# Substitutions in a nanobody against archaeal prefoldin subunit beta

The nanobody covered a helical surface of archaeal prefoldin subunit beta, where acidic and polar side chains surrounded a few hydrophobic ones. All structures and all effects on binding were computed predictions, not measurements.

Target sequence: MSDGMSDPRERIQMLAGQLQNAMQQLQTIDTQIREIQATIDALEVQDESRPVYRQIGPLLLEVEDRTILKDELESSLQTLSEHMERVQKSEAEIRELYEQSIKTLESQ

Starting nanobody: EVQLVESGGGLVKPGGSLRLSCAASGFTLRYFTNAWFRQAPGKEREFVSAIRNPRRIYYADSVKGRFTISRDNAKNSLYLQMNSLRAEDTAVYYCAAKSIGPANPSDPDAYKYWGQGTLVTVSS

Computed backbone of the complex, before any changes:
């Protein structure tokens, strides 16, 4: 007599779902990081005589100090990178459990 | 467990080529800045090359034009193609990874994850 949580196949299915959710979250963060990196790249090559704008809600505002904007973007990169590292650590733990559960099932 | 494992080192004559590989497990390389460093006997670890993404690739001046860094996301692997090798390229080559943040990609203290190294010897 076993419940659903002790069934190796059900446990594997649950871990697979958790792993997929973590991988999806990582991909979202990766997209945000790539967008910020692209913004920094564009800012670095933009002719200084041409204005730079940022959107704040419904407003499009001219950026007065590009150095401050770049510092904000790099700080956001650091924050997102720290978040990505935490999620990737969680994903690695889930993946280890998943792979161990597969090995246990195969030895039965 | 996070692991970086280098391979592809060996003995090669000056002017020759080698391709180094670095396989990652326990994490996904493309979410990090990935780099190659090298350490010759009796010297400090030296930056070789780094890749954050295809548009942000860095090379040490001593290897520009001769070495090419690349990453295969499907294989979760980092590569270093080394051409026109010279005696001064003799070293243990290390794969490393750091968070994407603003820290200097050439600073070894910024890197959290390191492989064990693969030896490259350039000798006639």
């Amino acid at each position: 007599m076993s419940d659903g949580m002790s069934d190796p196949r059900e446990r594997i299915q649950m871990l697979a779902g958790q792993l997929q959710n973590a991988m999806q979250q990582l991909q979202t963060i990766d997209t945000q990081i790539r967008e910020i990196q692209a913004t920094i790249d564009a800012l670095e090559v933009q002719d200084e005589s041409r204005p730079v704008y940022r959107q704040i809600g419904p407003l499009l505002l001219e950026v007065e100090d590009r150095t401050i904007l770049k510092d904000e973007l790099e700080s956001s990169l650091q924050t997102l990178s720290e978040h990505m590292e935490r999620v990737q650590k969680s994903e690695a733990e889930i993946r280890e459990l998943y792979e161990q559960s597969i090995k246990t099932l195969e030895s039965q | 467990e996070v692991q970086l494992v280098e391979s592809g080192g060996g003995l090669v004559k000056p002017g020759g080529s080698l391709r180094l590989s670095c396989a990652a497990s326990g994490f996904t390389l493309r979410y990090f800045t990935n780099a190659w460093f090298r350490q010759a006997p009796g010297k400090e670890r030296e930056f070789v090359s780094a890749i954050r993404n295809p548009r942000r690739i860095y090379y040490a001046d001593s290897v520009k034009g001769r070495f090419t860094i690349s990453r295969d996301n499907a294989k979760n692997s980092l590569y270093l193609q080394m051409n026109s090798l010279r005696a001064e390229d003799t070293a243990v080559y290390y794969c490393a990874a750091k968070s994407i943040g603003p820290a200097n990609p050439s600073d070894p203290d910024a890197y959290k994850y390191w492989g064990q190294g693969t030896l490259v010897t350039v000798s006639s």

Residues were numbered sequentially along each chain, not by an antibody scheme. Initially, the binder's CDR1 loop lay against target D30, M84 and Q88, CDR2 reached target Q37, D41 and E44, and CDR3 met target I33, E74, Q78 and E85. Each mutant was made from, and compared with, the best design up to that point, called the parent sequence.

## S99W

The CDR3 mutant S99W scored above the starting design and became the parent sequence. Tryptophan kept serine's hydrogen bond to target E85 and added packing against S81, E82 and E85. The added coverage probably outweighed losses elsewhere, including the salt bridge from binder K112 to target E85.

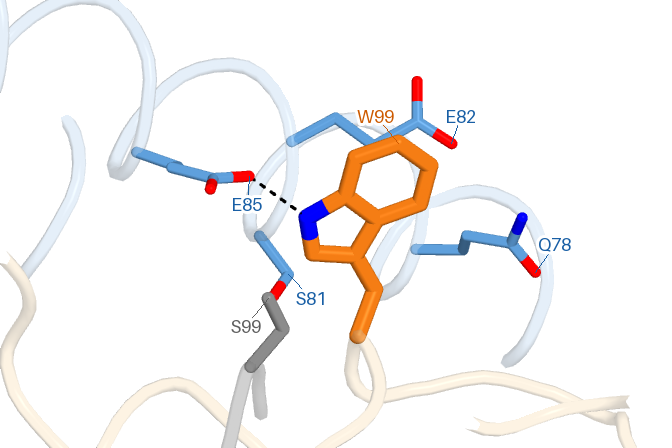
S99W beside target Q78, S81, E82 and E85, with the old side chain gray, the new one orange and target residues blue. Here and below, any dashes link polar atoms that lie close in one sampled model; the discussion ignores those that don't recur across predictions.

## F27M/Y113G

F27M/Y113G scored far below the parent sequence. Binder F27 had only grazed target Q88, whereas binder Y113 had hydrogen-bonded to and rested against target E85. The mutant could not be placed reliably. Loss of the tyrosine seemed the likelier cause, but neither substitution was tested alone.

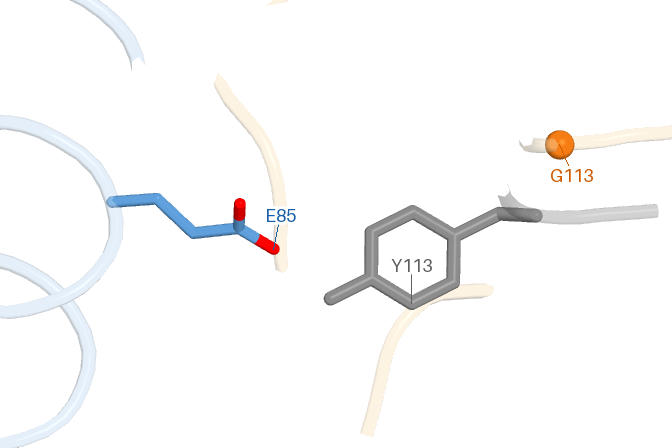
Y113G beside target E85.

## N53I/G101R

Combining N53I with G101R put the design far below the parent sequence. Binder N53 had lightly touched target Q37, and binder G101 had just reached target E74 and Q78. No dependable binding orientation emerged. Arginine may not have fitted where glycine sat, although the isoleucine could also have contributed.

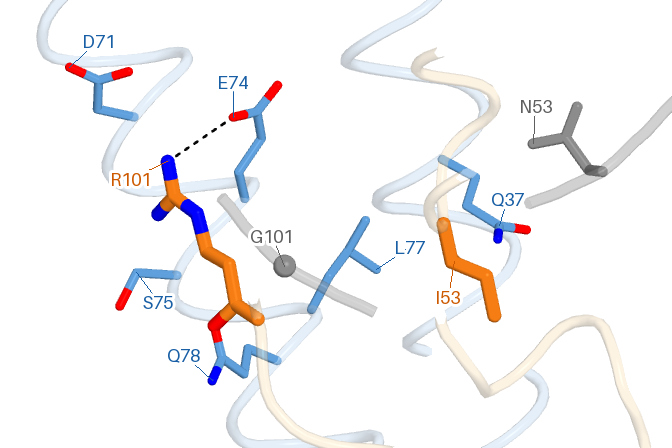
G101R and N53I with target Q37, D71, E74, S75, L77 and Q78.

## Y31K/R56H

Y31K/R56H fell far below the parent sequence, and its placement was uncertain. Binder Y31 had packed against target D30 and M84 and hydrogen-bonded to D30, while binder R56 had formed salt bridges with target D41 and E44. Lysine lacks the ring and hydroxyl, and histidine is short and mostly neutral, so either substitution could have mattered.

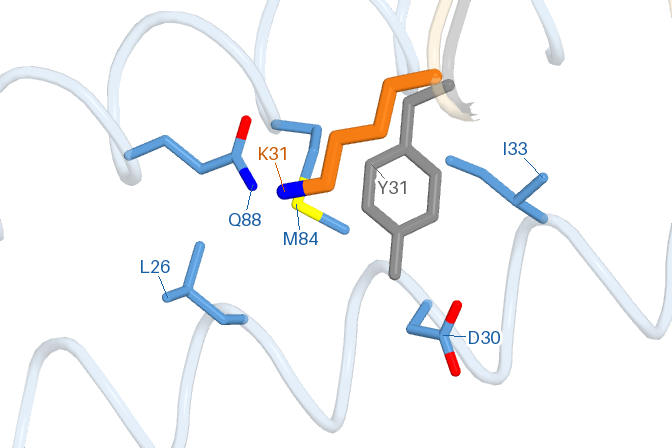
Y31K, laid onto the earlier design's pose, with target L26, D30, I33, M84 and Q88.

## R30E/F32H/W99Y

The triple mutant R30E/F32H/W99Y scored above the parent sequence and replaced it. Binder position 30 traded a salt bridge with target D30 for one with R34, though the glutamate lay near the like charge of D30. Binder H32 hydrogen-bonded to target E85, where phenylalanine had only packed, and binder Y99 preserved the tryptophan's contacts. Better polar pairing in CDR1 was a plausible explanation, but no single substitution could be credited.

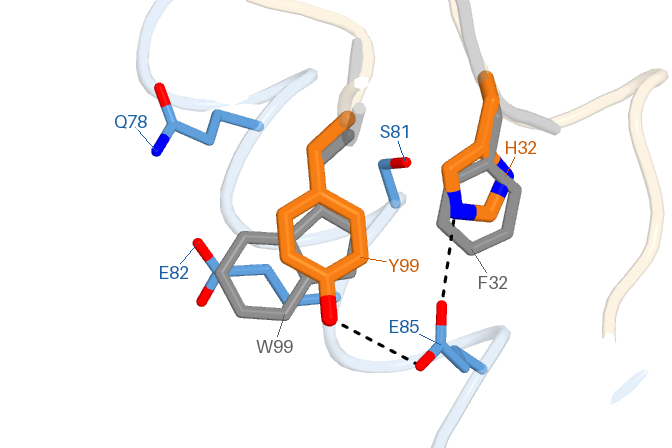
W99Y and F32H with target Q78, S81, E82 and E85.

## Y99N

With Y99N, the design scored below the parent sequence. Asparagine hydrogen-bonded to target S81 and E85 and still touched E82, but gave up the ring's packing against S81 and E85. Together with S99W, this suggested that the site favored an aromatic face over a small polar group.

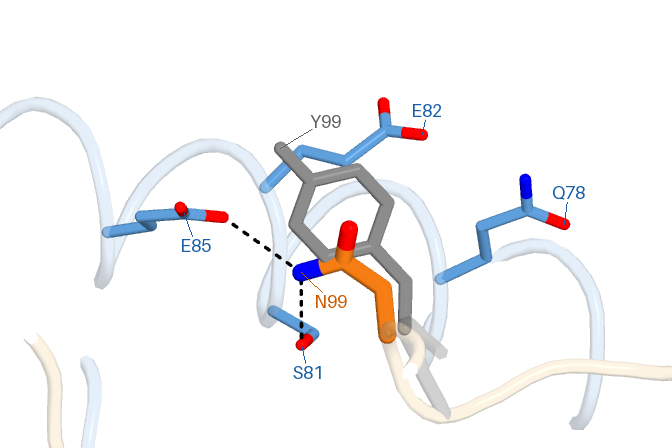
Y99N beside target Q78, S81, E82 and E85.

## R56K

R56K scored about level with the parent sequence and was not kept. Lysine retained the salt bridge to target E44 and lost the one to D41, along with arginine's proximity to the positive target K70. These changes may have offset each other, or each may have mattered little.

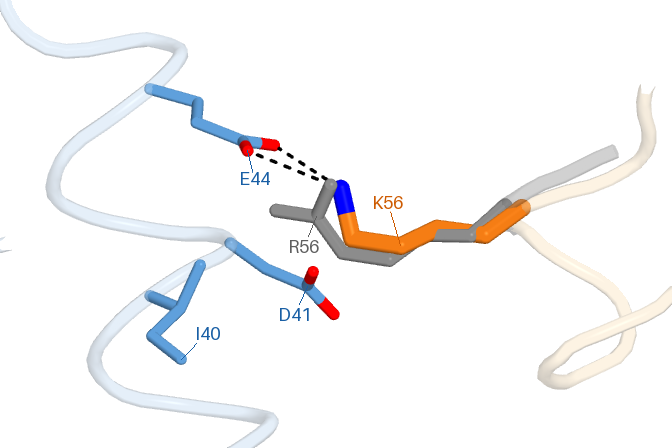
R56K beside target I40, D41 and E44.

## Y31M

Y31M dropped the design far below the parent sequence, leaving no reliable model of the complex. Methionine is hydrophobic, but offers neither a flat ring against target D30 and M84 nor a hydroxyl for D30. This single substitution pointed to binder Y31 as an anchor.

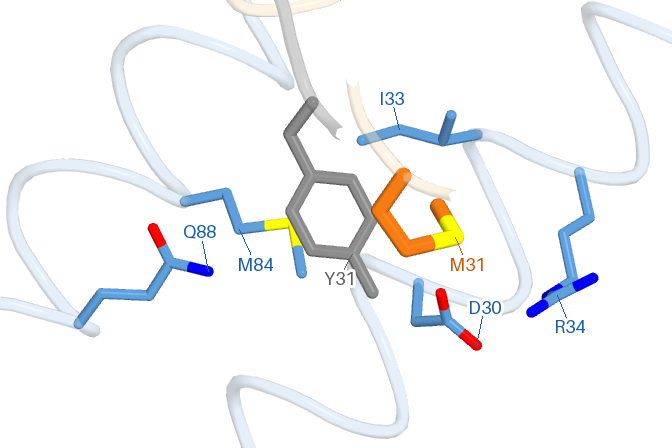
Y31M with target D30, I33, R34, M84 and Q88.

## G101K

The G101K mutant scored far below the parent sequence and had no well-defined position on the target. Although target E74 offered an opposite charge nearby, both mutants with a long basic residue here fared poorly. Glycine's slight contacts did not explain this; the loop probably needed its small size or backbone flexibility.

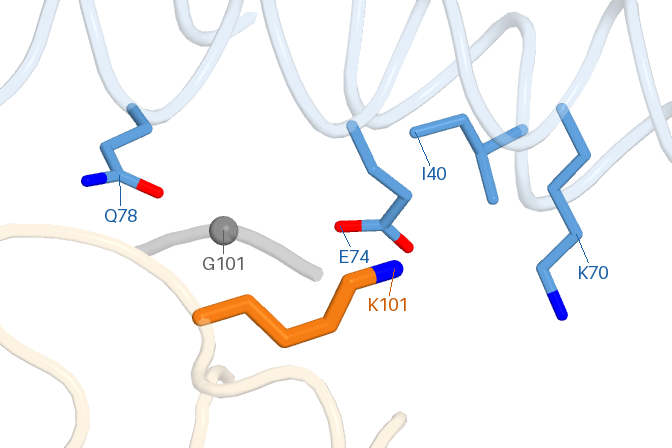
G101K, laid onto the earlier design's pose, with target I40, K70, E74 and Q78.

## R56N/K112E

R56N/K112E came out far below the parent sequence. At binder position 56, a hydrogen bond to target E44 replaced the salt bridges to D41 and E44. Binder K112 had brushed target E85, whereas glutamate made no lasting contact. Lost attraction in CDR2 and added negative charge near E85 were both possible causes.

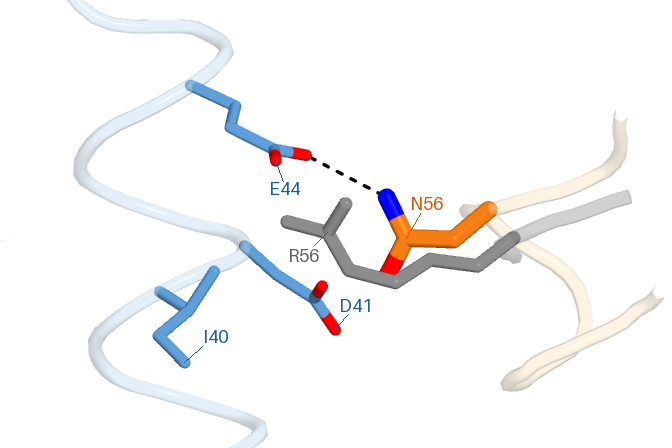
R56N beside target I40, D41 and E44.

## H32K/I100L

H32K/I100L scored above the parent sequence and was carried forward. Binder K32 turned a hydrogen bond with target E85 into a salt bridge. Binder L100 kept the packing against target L77 and the backbone hydrogen bond to S81, and added packing against S81, though a backbone bond to Q78 was lost. Charge pairing, a closer fit or both may have supplied the gain.

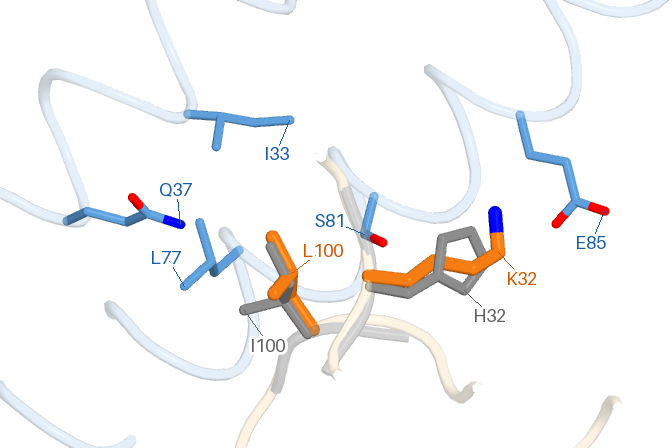
I100L and H32K with target I33, Q37, L77, S81 and E85.

## T28S/K32M/P102K

T28S/K32M/P102K roughly matched the parent sequence, which was retained. Binder S28 still hydrogen-bonded to target Q88 and added a backbone bond to it. Methionine lost the salt bridge to target E85, while binder K102 formed one with target D71 and stayed against E74 but left Q78. Gains and losses may have cancelled.

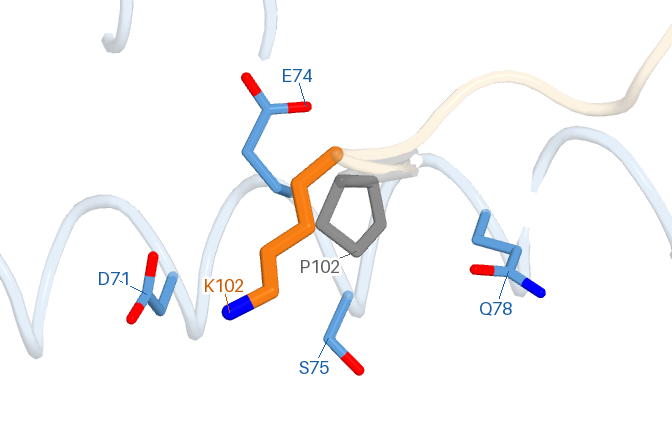
P102K beside target D71, E74, S75 and Q78.

## R56N

Alone, R56N scored about the same as the parent sequence and was not adopted. Asparagine scarcely reached target D41 and E44, so arginine's salt bridges appeared dispensable. This implicated K112E in the fall of R56N/K112E, although the parent sequence had changed in between.

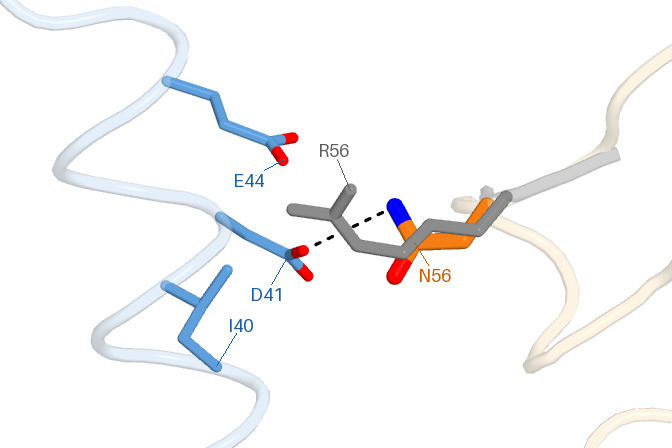
R56N with target I40, D41 and E44.

## R52Q/Y99W/P102L

The R52Q/Y99W/P102L mutant scored below the parent sequence. Glutamine removed the salt bridge from binder R52 to target E74, and leucine only grazed E74 where proline had packed against E74 and Q78. Tryptophan kept the hydrogen bond to target E85 but not the packing against it. Since tryptophan had served well earlier, the losses around E74 were a likely but unproven cause.

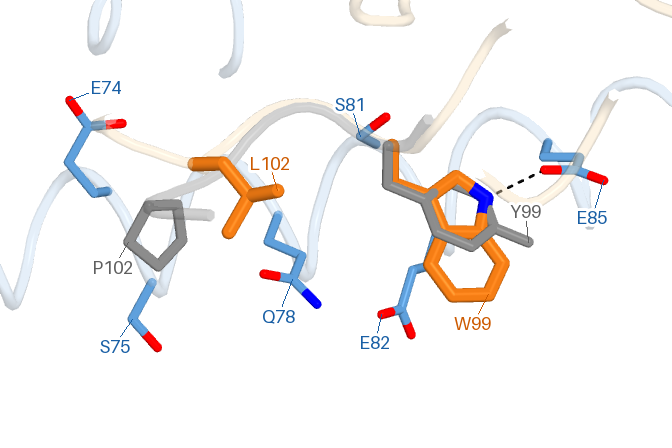
Y99W and P102L with target E74, S75, Q78, S81, E82 and E85.

## E30H/K32E/L100Y

E30H/K32E/L100Y landed far below the parent sequence, with no trustworthy docked structure. It removed the binder's charged partners for target R34 and E85, introduced an acid near E85, and put a bulky ring where leucine had fitted against target L77 and S81. Any of these could have disrupted the interface.

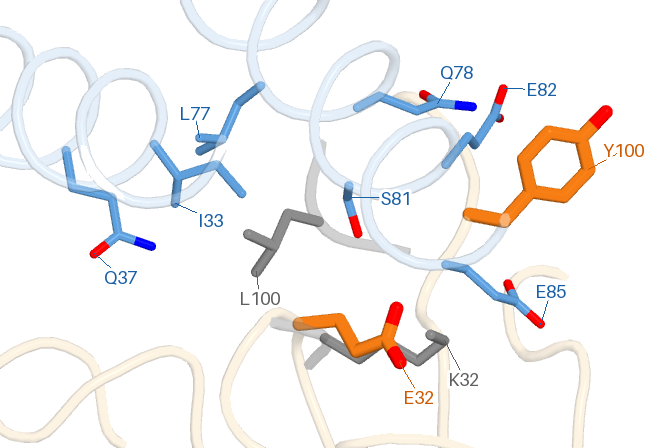
L100Y and K32E, laid onto the earlier design's pose, with target I33, Q37, L77, Q78, S81, E82 and E85.

## N53S

N53S left the design about even with the parent sequence and was not kept. Asparagine and serine both made only marginal contact with target Q37, suggesting that either small polar residue suited this CDR2 position.

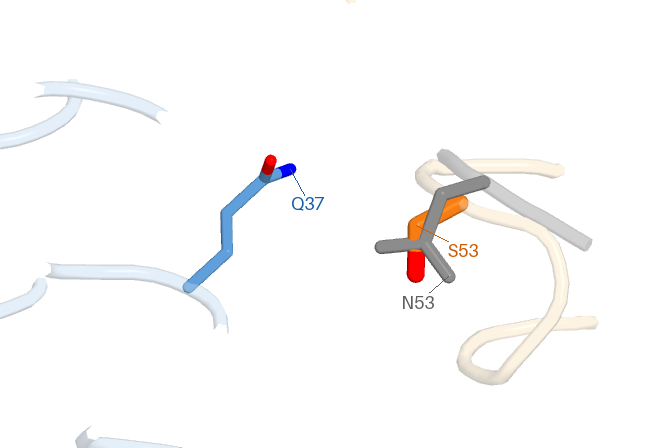
N53S beside target Q37.

## P102K/A103G/N104D

P102K/A103G/N104D scored on a par with the parent sequence and did not replace it. Binder K102 again exchanged packing against target Q78 for a salt bridge to D71, with no evident net benefit. Binder positions 103 and 104 had no persistent contact with the target before or after.

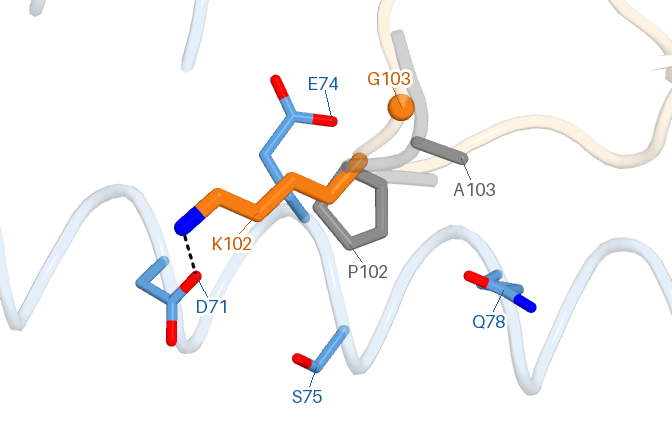
P102K and A103G with target D71, E74, S75 and Q78.

## The final design and the preferences of the target

The best design was the H32K/I100L mutant, which carried R30E/F32K/S99Y/I100L relative to the start. It scored far above the starting design, and its interface was predicted with confidence.

Final nanobody: EVQLVESGGGLVKPGGSLRLSCAASGFTLEYKTNAWFRQAPGKEREFVSAIRNPRRIYYADSVKGRFTISRDNAKNSLYLQMNSLRAEDTAVYYCAAKYLGPANPSDPDAYKYWGQGTLVTVSS

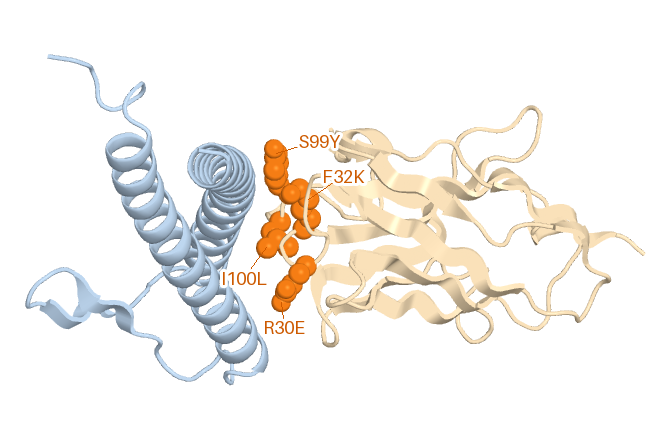
The final complex, with the target pale blue, the binder pale orange and side chains that differ from the start as orange spheres.

The predictions favored an interface carried by CDR1 and CDR3. Single substitutions gave the clearest support to tyrosine at binder position 31 against target D30 and M84, an aromatic ring at binder position 99 across target S81, E82 and E85, and glycine at binder position 101. Combined substitutions suggested a preference for binder E30 opposite target R34, binder L100 against target L77 and S81, and binder K32 and Y113 as partners for target E85. They also favored keeping the contacts of binder positions 52 and 102 with target E74.

Binder position 53 tolerated serine, 56 tolerated lysine or asparagine, and 102 accepted lysine in combination, so a modelled salt bridge did not by itself mean stronger predicted binding. The predictions argued against replacing binder Y31, shrinking position 99 or putting a long basic side chain at 101. Less certainly, they disfavored removing binder Y113, placing a bulky ring at 100, or bringing acidic residues at 32 or 112 near target E85.